# Side-chain changes at the interface of a minibinder and an HxlR-type protein

The starting design was a 71-residue helical minibinder that laid its third helix across helices, strands and a loop of its target, an HTH hxlR-type domain-containing protein.

Target sequence: MDCQEPCPRYERAMGILGKKWTCIMLRCLMEQPRRFSDISSYVSGLSDRLLSQRLQELEEAGIVERQVYAQRPVVVEYSLTEKGQALRQVVSAIQVWADDWESMDVSPLTAQAATA

Starting design: PSFEDYLAEELPEEMREFAESSEEFRFYYDYYLVEAYRYLDSLEEETEETIREAARKMVSLLREVYDEINQ

Predicted structure:
Amino acid sequence: MDCQEPCPRYERAMGILGKKWTCIMLRCLMEQPRRFSDISSYVSGLSDRLLSQRLQELEEAGIVERQVYAQRPVVVEYSLTEKGQALRQVVSAIQVWADDWESMDVSPLTAQAATA
Amino acid sequence: PSFEDYLAEELPEEMREFAESSEEFRFYYDYYLVEAYRYLDSLEEETEETIREAARKMVSLLREVYDEINQ
């Protein structure tokens, strides 16, 4: 299939990756398995209910794996599958673009216009 | 009202505080929280009754763990 036009596979990928917080969550998981509270702390501003929903969506897409260790205390970890690890290049490319093109410390009131 | 509203109403303050100070209790808190969310998300219709029942169930399970840890 030629992907020079809109592609169903690309659209399905964007249906997952284009949701707010998803790539930030993936970045959190790239280094090591994480507990729910670790991800929640990393992605401040994302409600726990929505975080749970996003994690479940990523599980259903085969990108994230949820492992429950039924012991005392119970431990639940989220990790990237092989499919999920393959997204490292995508997540990294987003970061490179952001580093090149997104300003960090621009105040609308005191930006470069005040010093020019 | 949201699930979080009912949970805040149903959860005793002593257990809420313990989830902040005990790593062991916090593991169970997080586990049952996610299980409650997954249950509610599996329903065709989320009603006030099912939300309240889910919050009460979570608190009941946490009470059992709380008592076991503090014996």
């Amino acid at each position: 299939m030629d992907c020079q036009e809109p592609c169903p596979r690309y659209e399905r990928a964007m249906g997952i990756l284009g949701k707010k917080w998803t790539c930030i969550m993936l970045r959190c998981l790239m280094e090591q398995p994480r507990r729910f509270s670790d991800i929640s702390s990393y992605v401040s501003g994302l409600s726990d209910r929505l975080l749970s929903q996003r994690l479940q969506e990523l599980e259903e897409a085969g990108i994230v794996e949820r492992q429950v260790y039924a012991q005392r205390p119970v431990v639940v970890e989220y990790s990237l599958t092989e499919k999920g690890q393959a997204l490292r290049q995508v997540v990294s490319a987003i970061q490179v673009w952001a580093d090149d093109w997104e300003s960090m410390d621009v105040s609308p009131l005191t930006a470069q216009a005040a010093t020019a | 009202p949201s699930f979080e509203d009912y949970l805040a109403e149903e959860l005793p303050e002593e257990m809420r505080e313990f989830a902040e100070s005990s790593e062991e209790f916090r593991f169970y808190y997080d586990y049952y929280l996610v299980e409650a969310y997954r249950y509610l998300d599996s329903l065709e219709e989320e009603t006030e009754e099912t939300i309240r029942e889910a919050a009460r169930k979570m608190v009941s399970l946490l009470r059992e763990v709380y008592d076991e840890i503090n014996q």

All structures were predicted, and the effect of each change was computed by comparing modelled interfaces rather than measured. Each round mutated the baseline, meaning the best design so far.

## The middle and start of the third helix

The first round combined Asp30Gly, Glu35Asp and Arg38Lys. On the binder, Asp30 had hydrogen-bonded to target Ser37, while Glu35 and Arg38 had formed salt bridges with target Arg66 and Glu59, respectively. The predicted effect on affinity was strongly detrimental. No reliable pose emerged. Shorter charged side chains and a helix-weakening glycine were both plausible causes, but could not be separated.

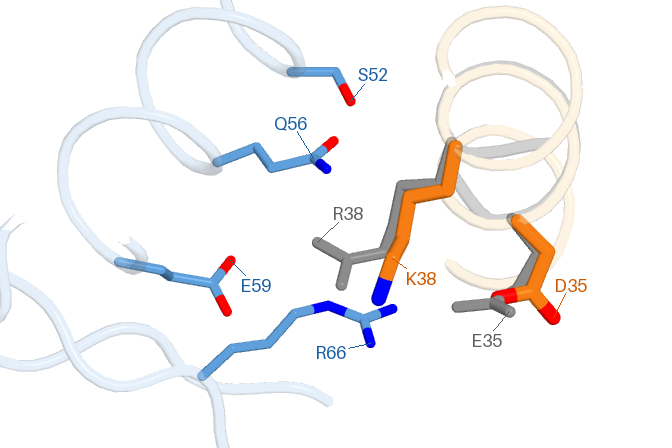
Arg38Lys and Glu35Asp laid onto the baseline pose near target Glu59 and Arg66, with old side chains gray, new ones orange and target residues blue. These views use one predicted model apiece and draw its polar contacts as dashes; some don't hold up in repeat predictions, and the text doesn't count them.

Arg38Glu reversed the charge of a binder residue that paired with target Glu59 but also lay near the like-charged target Arg66. The variant's predicted binding fell far below the baseline's. It could not be placed with confidence, perhaps because attraction to target Glu59 had become repulsion.

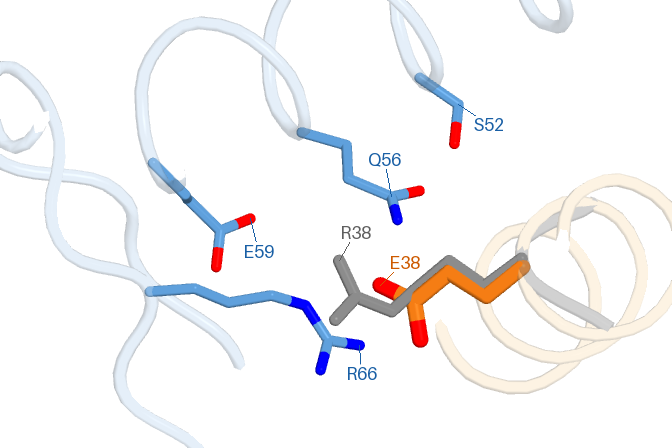
Arg38Glu laid onto the baseline pose near target Glu59 and Arg66.

Phe27Ser removed a ring that had rested against target Arg35, Pro73 and Val75. Carrying this mutation, the modelled complex appeared more stable, and the variant became the baseline. The serine still touched target Pro73 and hydrogen-bonded to target Arg35, suggesting that a small polar group suited this partly charged surface.

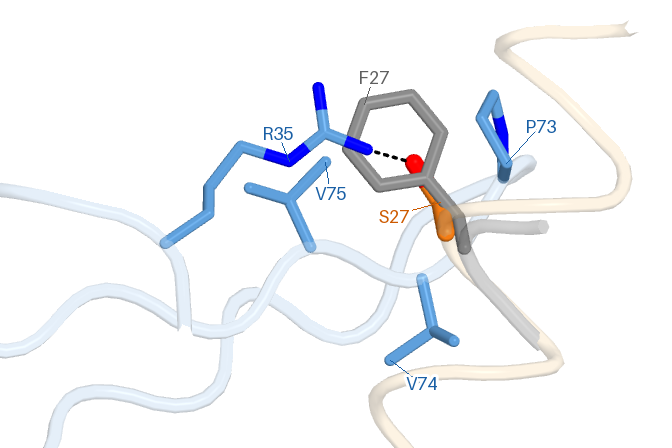
Phe27Ser beside target Arg35, Pro73, Val74 and Val75.

Glu4Arg, Glu24Ile and Asp41Glu came together. Binder Glu4 had grazed target Arg49, binder Glu24 had lain against target Pro73, and binder Asp41 had bridged to target Arg49 while hydrogen-bonding to target Gln53. With these changes, the design ended up binding far worse in the prediction. The new arginine paired with target Asp48 and the isoleucine kept the proline contact, while the longer glutamate retained its salt bridge but lost target Gln53. That loss may have mattered, although it was not isolated.

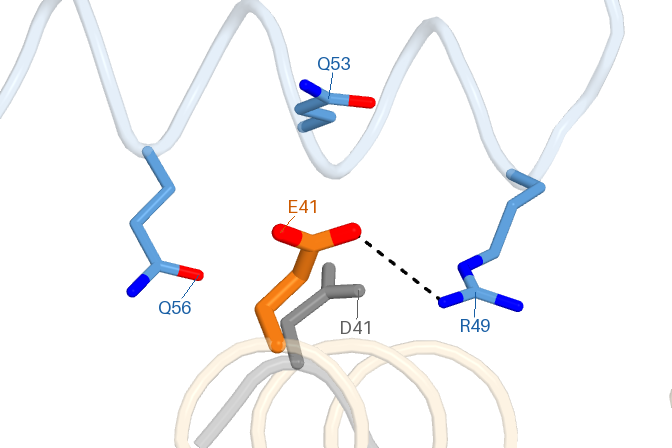
Asp41Glu beside target Arg49, Gln53 and Gln56.

Val34Trp enlarged the binder side chain that met target Phe36. Modelling suggested that the binder lost much of its affinity. No dependable pose remained, possibly because the indole was too bulky for the space that valine had occupied.

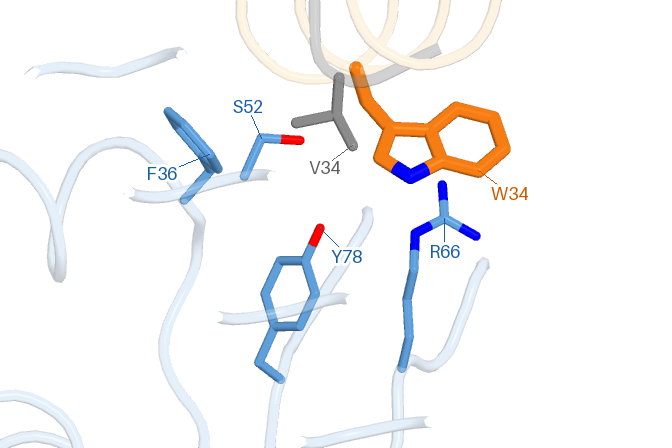
Val34Trp with target Phe36, Ser52, Arg66 and Tyr78.

Ser27Tyr replaced the serine that contacted target Arg35 and Pro73. Introducing it brought a steep decline in predicted binding. Tyrosine kept both contacts and added packing against the arginine, so the contacts alone did not explain the result.

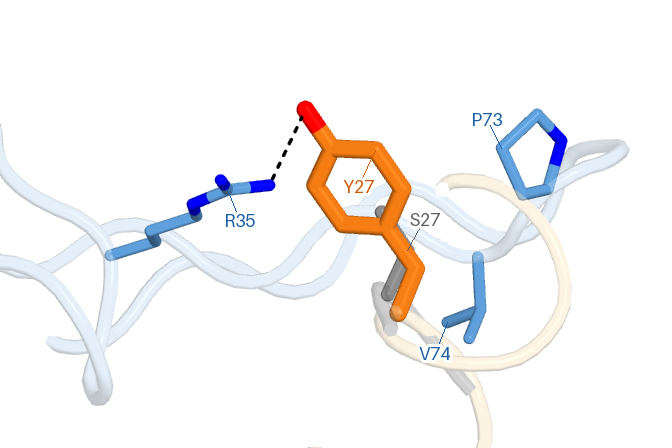
Ser27Tyr beside target Arg35, Pro73 and Val74.

## Around the target helix bearing Arg49

Asp41Gly removed the carboxylate that engaged target Arg49 and Gln53. The expected effect on affinity was detrimental. Glycine made no lasting contact, and the distant salt bridge from binder Glu23 to target Arg35 also disappeared. Together with the earlier glutamate variant, this suggested that both the charge and the length of aspartate were useful.

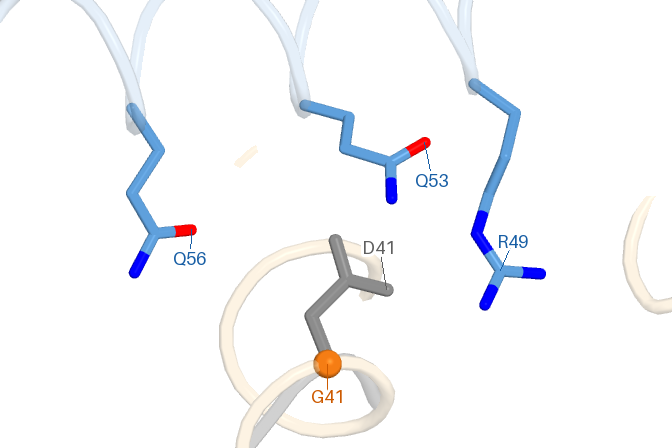
Asp41Gly with target Arg49, Gln53 and Gln56.

Tyr37Glu substituted an acid for a ring lying across target Asp48, Arg49 and Ser52. In computed binding, the variant underperformed the baseline by a wide margin. Its position on the target was uncertain, but glutamate would probably offer less packing surface and could repel target Asp48.

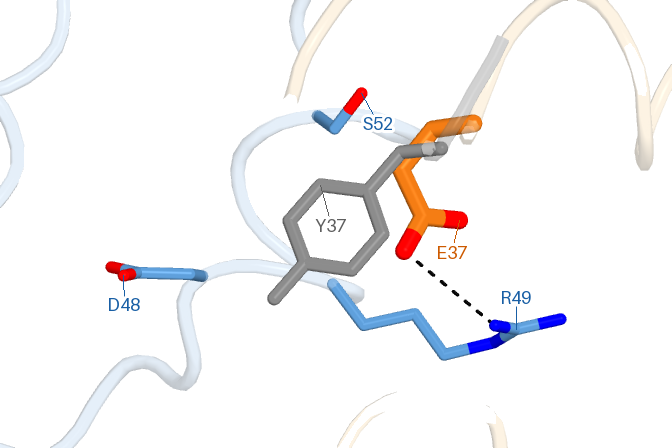
Tyr37Glu with target Asp48, Arg49 and Ser52.

Tyr37Trp, Arg38Gln and Asp41Ser altered that same ring along with the binder's partners for target Glu59 and Arg49. With all three, the predicted complex appeared far less stable than the baseline. No trustworthy pose was obtained. Neutralising two salt-bridging residues may have been enough, so tryptophan could not be judged separately.

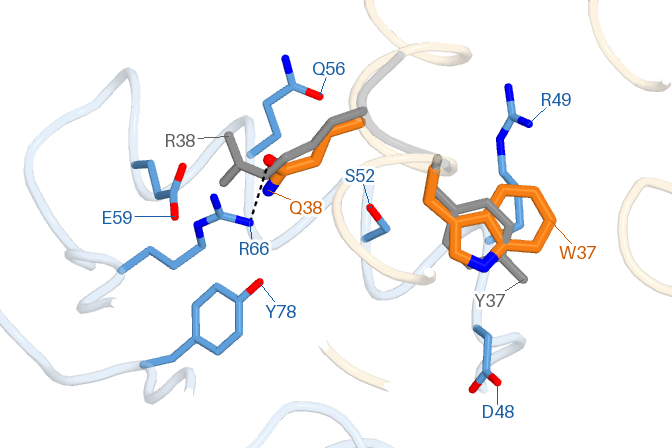
Tyr37Trp and Arg38Gln with target Asp48, Arg49, Ser52, Glu59 and Arg66.

## Facing target Phe36 and the surrounding charges

The next round joined Glu4Asp, Glu23Gln and Val34Phe. The original residues had, respectively, brushed target Arg49, paired with target Arg35 and leaned on target Phe36. As for this combination, the binder ended up with much weaker predicted binding. Neither the aspartate nor the glutamine held a steady contact, whereas the phenylalanine still met target Phe36. The lost salt bridge or the extra bulk could have contributed.

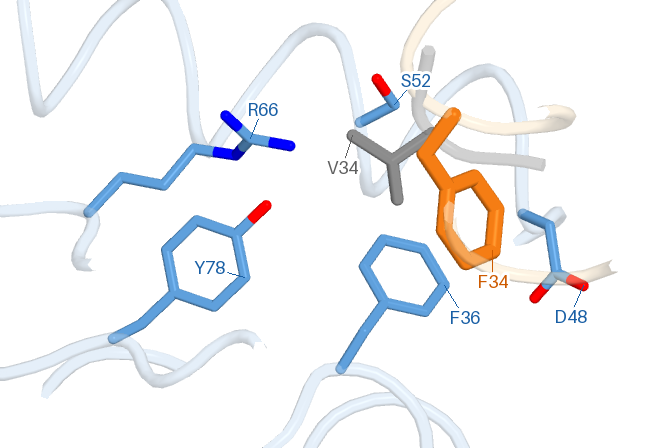
Val34Phe with target Phe36, Asp48, Ser52, Arg66 and Tyr78.

Arg26Phe, Tyr28Phe and Leu33Ala followed. In the baseline, the arginine had only skimmed target Arg35 and Ser37, the tyrosine had covered target Pro73 and Val74, and the leucine had touched target Asp48. Modelling suggested a loss of affinity. Binder Phe26 settled against target Ser37, which lost its hydrogen bond to binder Asp30. Binder Phe28 met target Arg72 and Val74, and the alanine had no stable partner. The new packing apparently did not repay the losses.

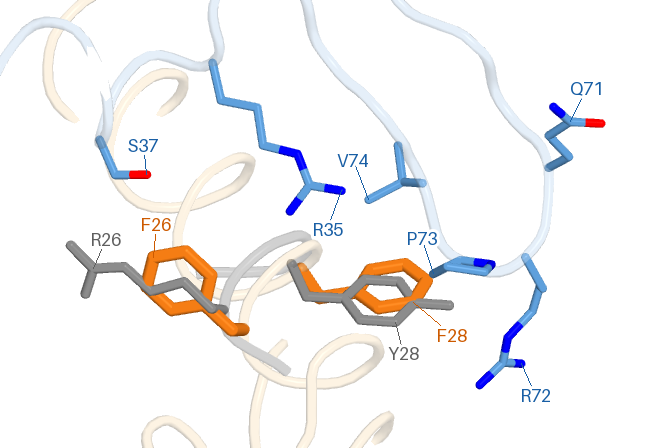
Tyr28Phe and Arg26Phe with target Arg35, Ser37 and the loop from Gln71 to Val74.

Arg38Trp exchanged the arginine that bridged to target Glu59 and lay along target Arg66. The substitution produced a decline in modelled binding. Tryptophan still rested on target Arg66, but the bridge to target Glu59 was gone, as was that from binder Glu35 to target Arg66. Relief of like-charge repulsion seemingly counted for less than these two ion pairs.

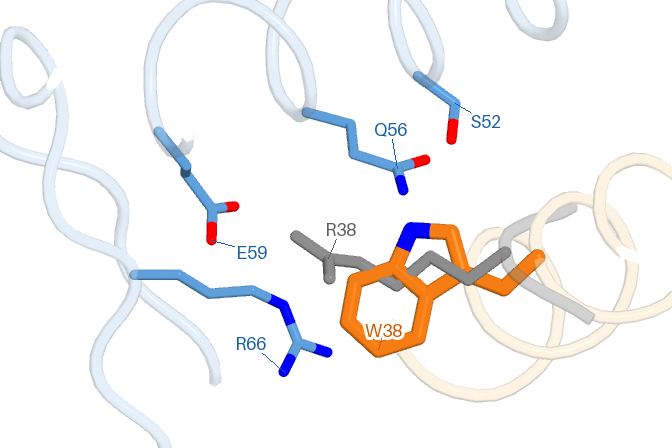
Arg38Trp beside target Ser52, Gln56, Glu59 and Arg66.

Ser2Asp, Glu10Leu and Leu33Arg changed two binder residues without steady target contacts and the leucine beside target Asp48. The predicted effect on affinity was strongly beneficial, and all three were carried forward alongside Phe27Ser. The arginine kept the packing against target Asp48 and added a salt bridge, while the other two positions remained unengaged. Binder Arg38 and Asp41 gained contacts with target Gln56, and binder Glu24 packed against target Arg72, although binder Glu23, Asp30 and Glu68 lost polar contacts. Giving the target's acid a positive partner was the likeliest explanation, but the arginine was never tested alone.

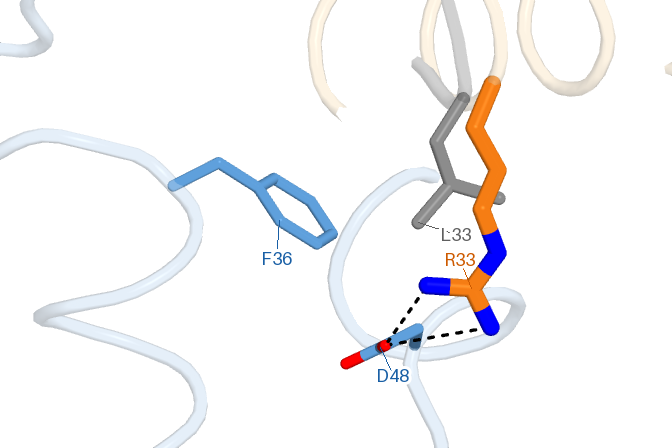
Leu33Arg beside target Phe36 and Asp48.

## Along the third helix and its adjoining loop

Ser27Tyr, Arg33Leu and Arg52Glu were then combined. Binder Ser27 by now only grazed target Pro73 and Val74, binder Arg33 paired with target Asp48, and binder Arg52 had no regular contact with the target. The variant's predicted binding lagged far behind the baseline's. The tyrosine spread over target Arg35, Pro73 and Val75, and the leucine met target Phe36. Binder Glu23 and Asp30 recovered their polar contacts, but the bridge to target Asp48 and both contacts with target Gln56 vanished. This supported a role for binder Arg33, although Ser27Tyr had already been costly alone.

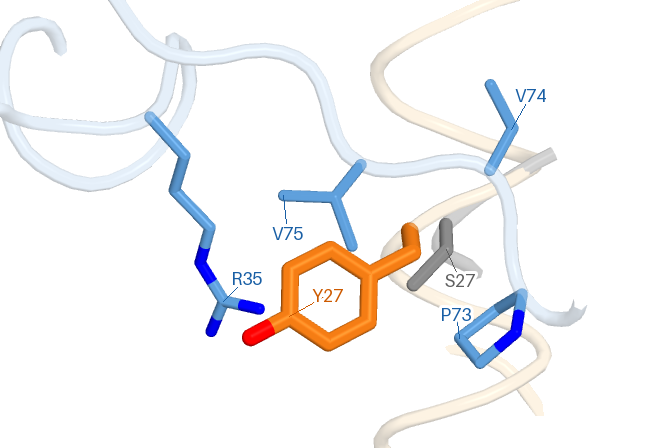
Ser27Tyr with target Arg35, Pro73, Val74 and Val75.

Glu46Tyr changed a binder loop residue that formed a salt bridge with target Arg49. Carrying it, the computed complex appeared much less stable. Tyrosine scarcely reached that arginine, and binder Leu40 also lost contact with it, suggesting that the glutamate had helped hold the target side chain in place.

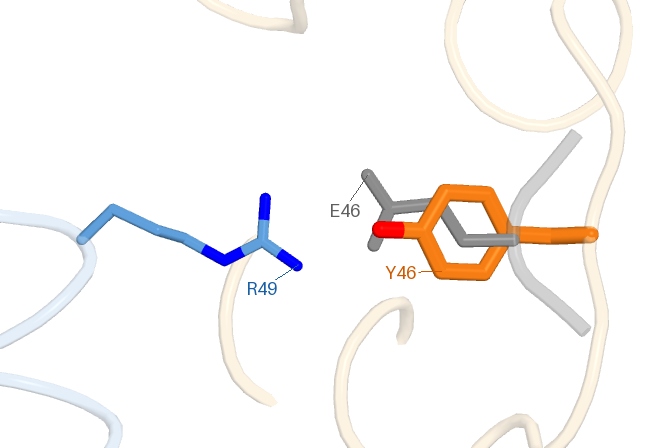
Glu46Tyr beside target Arg49.

Glu24Leu, Val34Met and Arg38Asp altered three sites. The glutamate had engaged target Arg72 and Pro73, the valine target Phe36, and the arginine target Gln56, Glu59 and Arg66. With this set, the design ended up binding far worse in the model. The pose shifted: leucine kept only target Pro73, methionine lay on target Arg66, Val68 and Val76, and aspartate paired with target Arg66 in place of binder Glu35. Binder Glu4 gained contacts with target Asp48 and Arg49, but binder Arg33 lost its packing on the former and binder Asp41 its hydrogen bond to target Gln53. The rearrangement apparently cost more than it supplied.

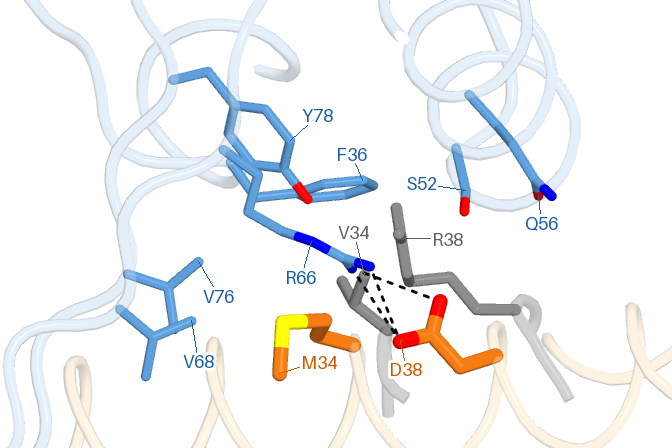
Val34Met and Arg38Asp with target Phe36, Gln56, Arg66, Val68 and Val76.

## The interface as a whole

The best design carried Ser2Asp, Glu10Leu, Phe27Ser and Leu33Arg. Its interface was modelled with confidence, and it was predicted to bind far better than the starting design.

Final design: PDFEDYLAELLPEEMREFAESSEEFRSYYDYYRVEAYRYLDSLEEETEETIREAARKMVSLLREVYDEINQ

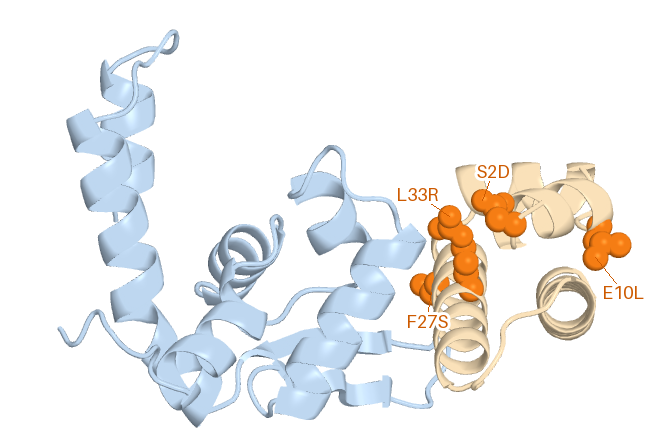
The final complex, with the target pale blue, the binder pale orange and side chains that differ from the start as orange spheres.

The predictions favored a helix with a compact nonpolar centre surrounded by complementary charges. In that centre, binder Val34 met target Phe36, while binder Tyr28, Tyr31 and Tyr37 covered the target's Pro73 loop, its valine patch and its Arg49 helix, respectively. Around it, the preferred binder had acids at position 24 for target Arg72, at 35 for target Arg66, and at 41 and 46 for target Arg49, with aspartate favored at 41. Arginines at binder positions 33 and 38 answered target Asp48 and Glu59, and a small serine suited position 27.

The models argued against aromatic rings at binder position 27, tryptophan at 34, an acid at 37, and removal of the charge at 41 or 46. Every variant that replaced binder Arg38 was also predicted to bind worse, so a nearby like charge was not sufficient reason to give up a salt bridge.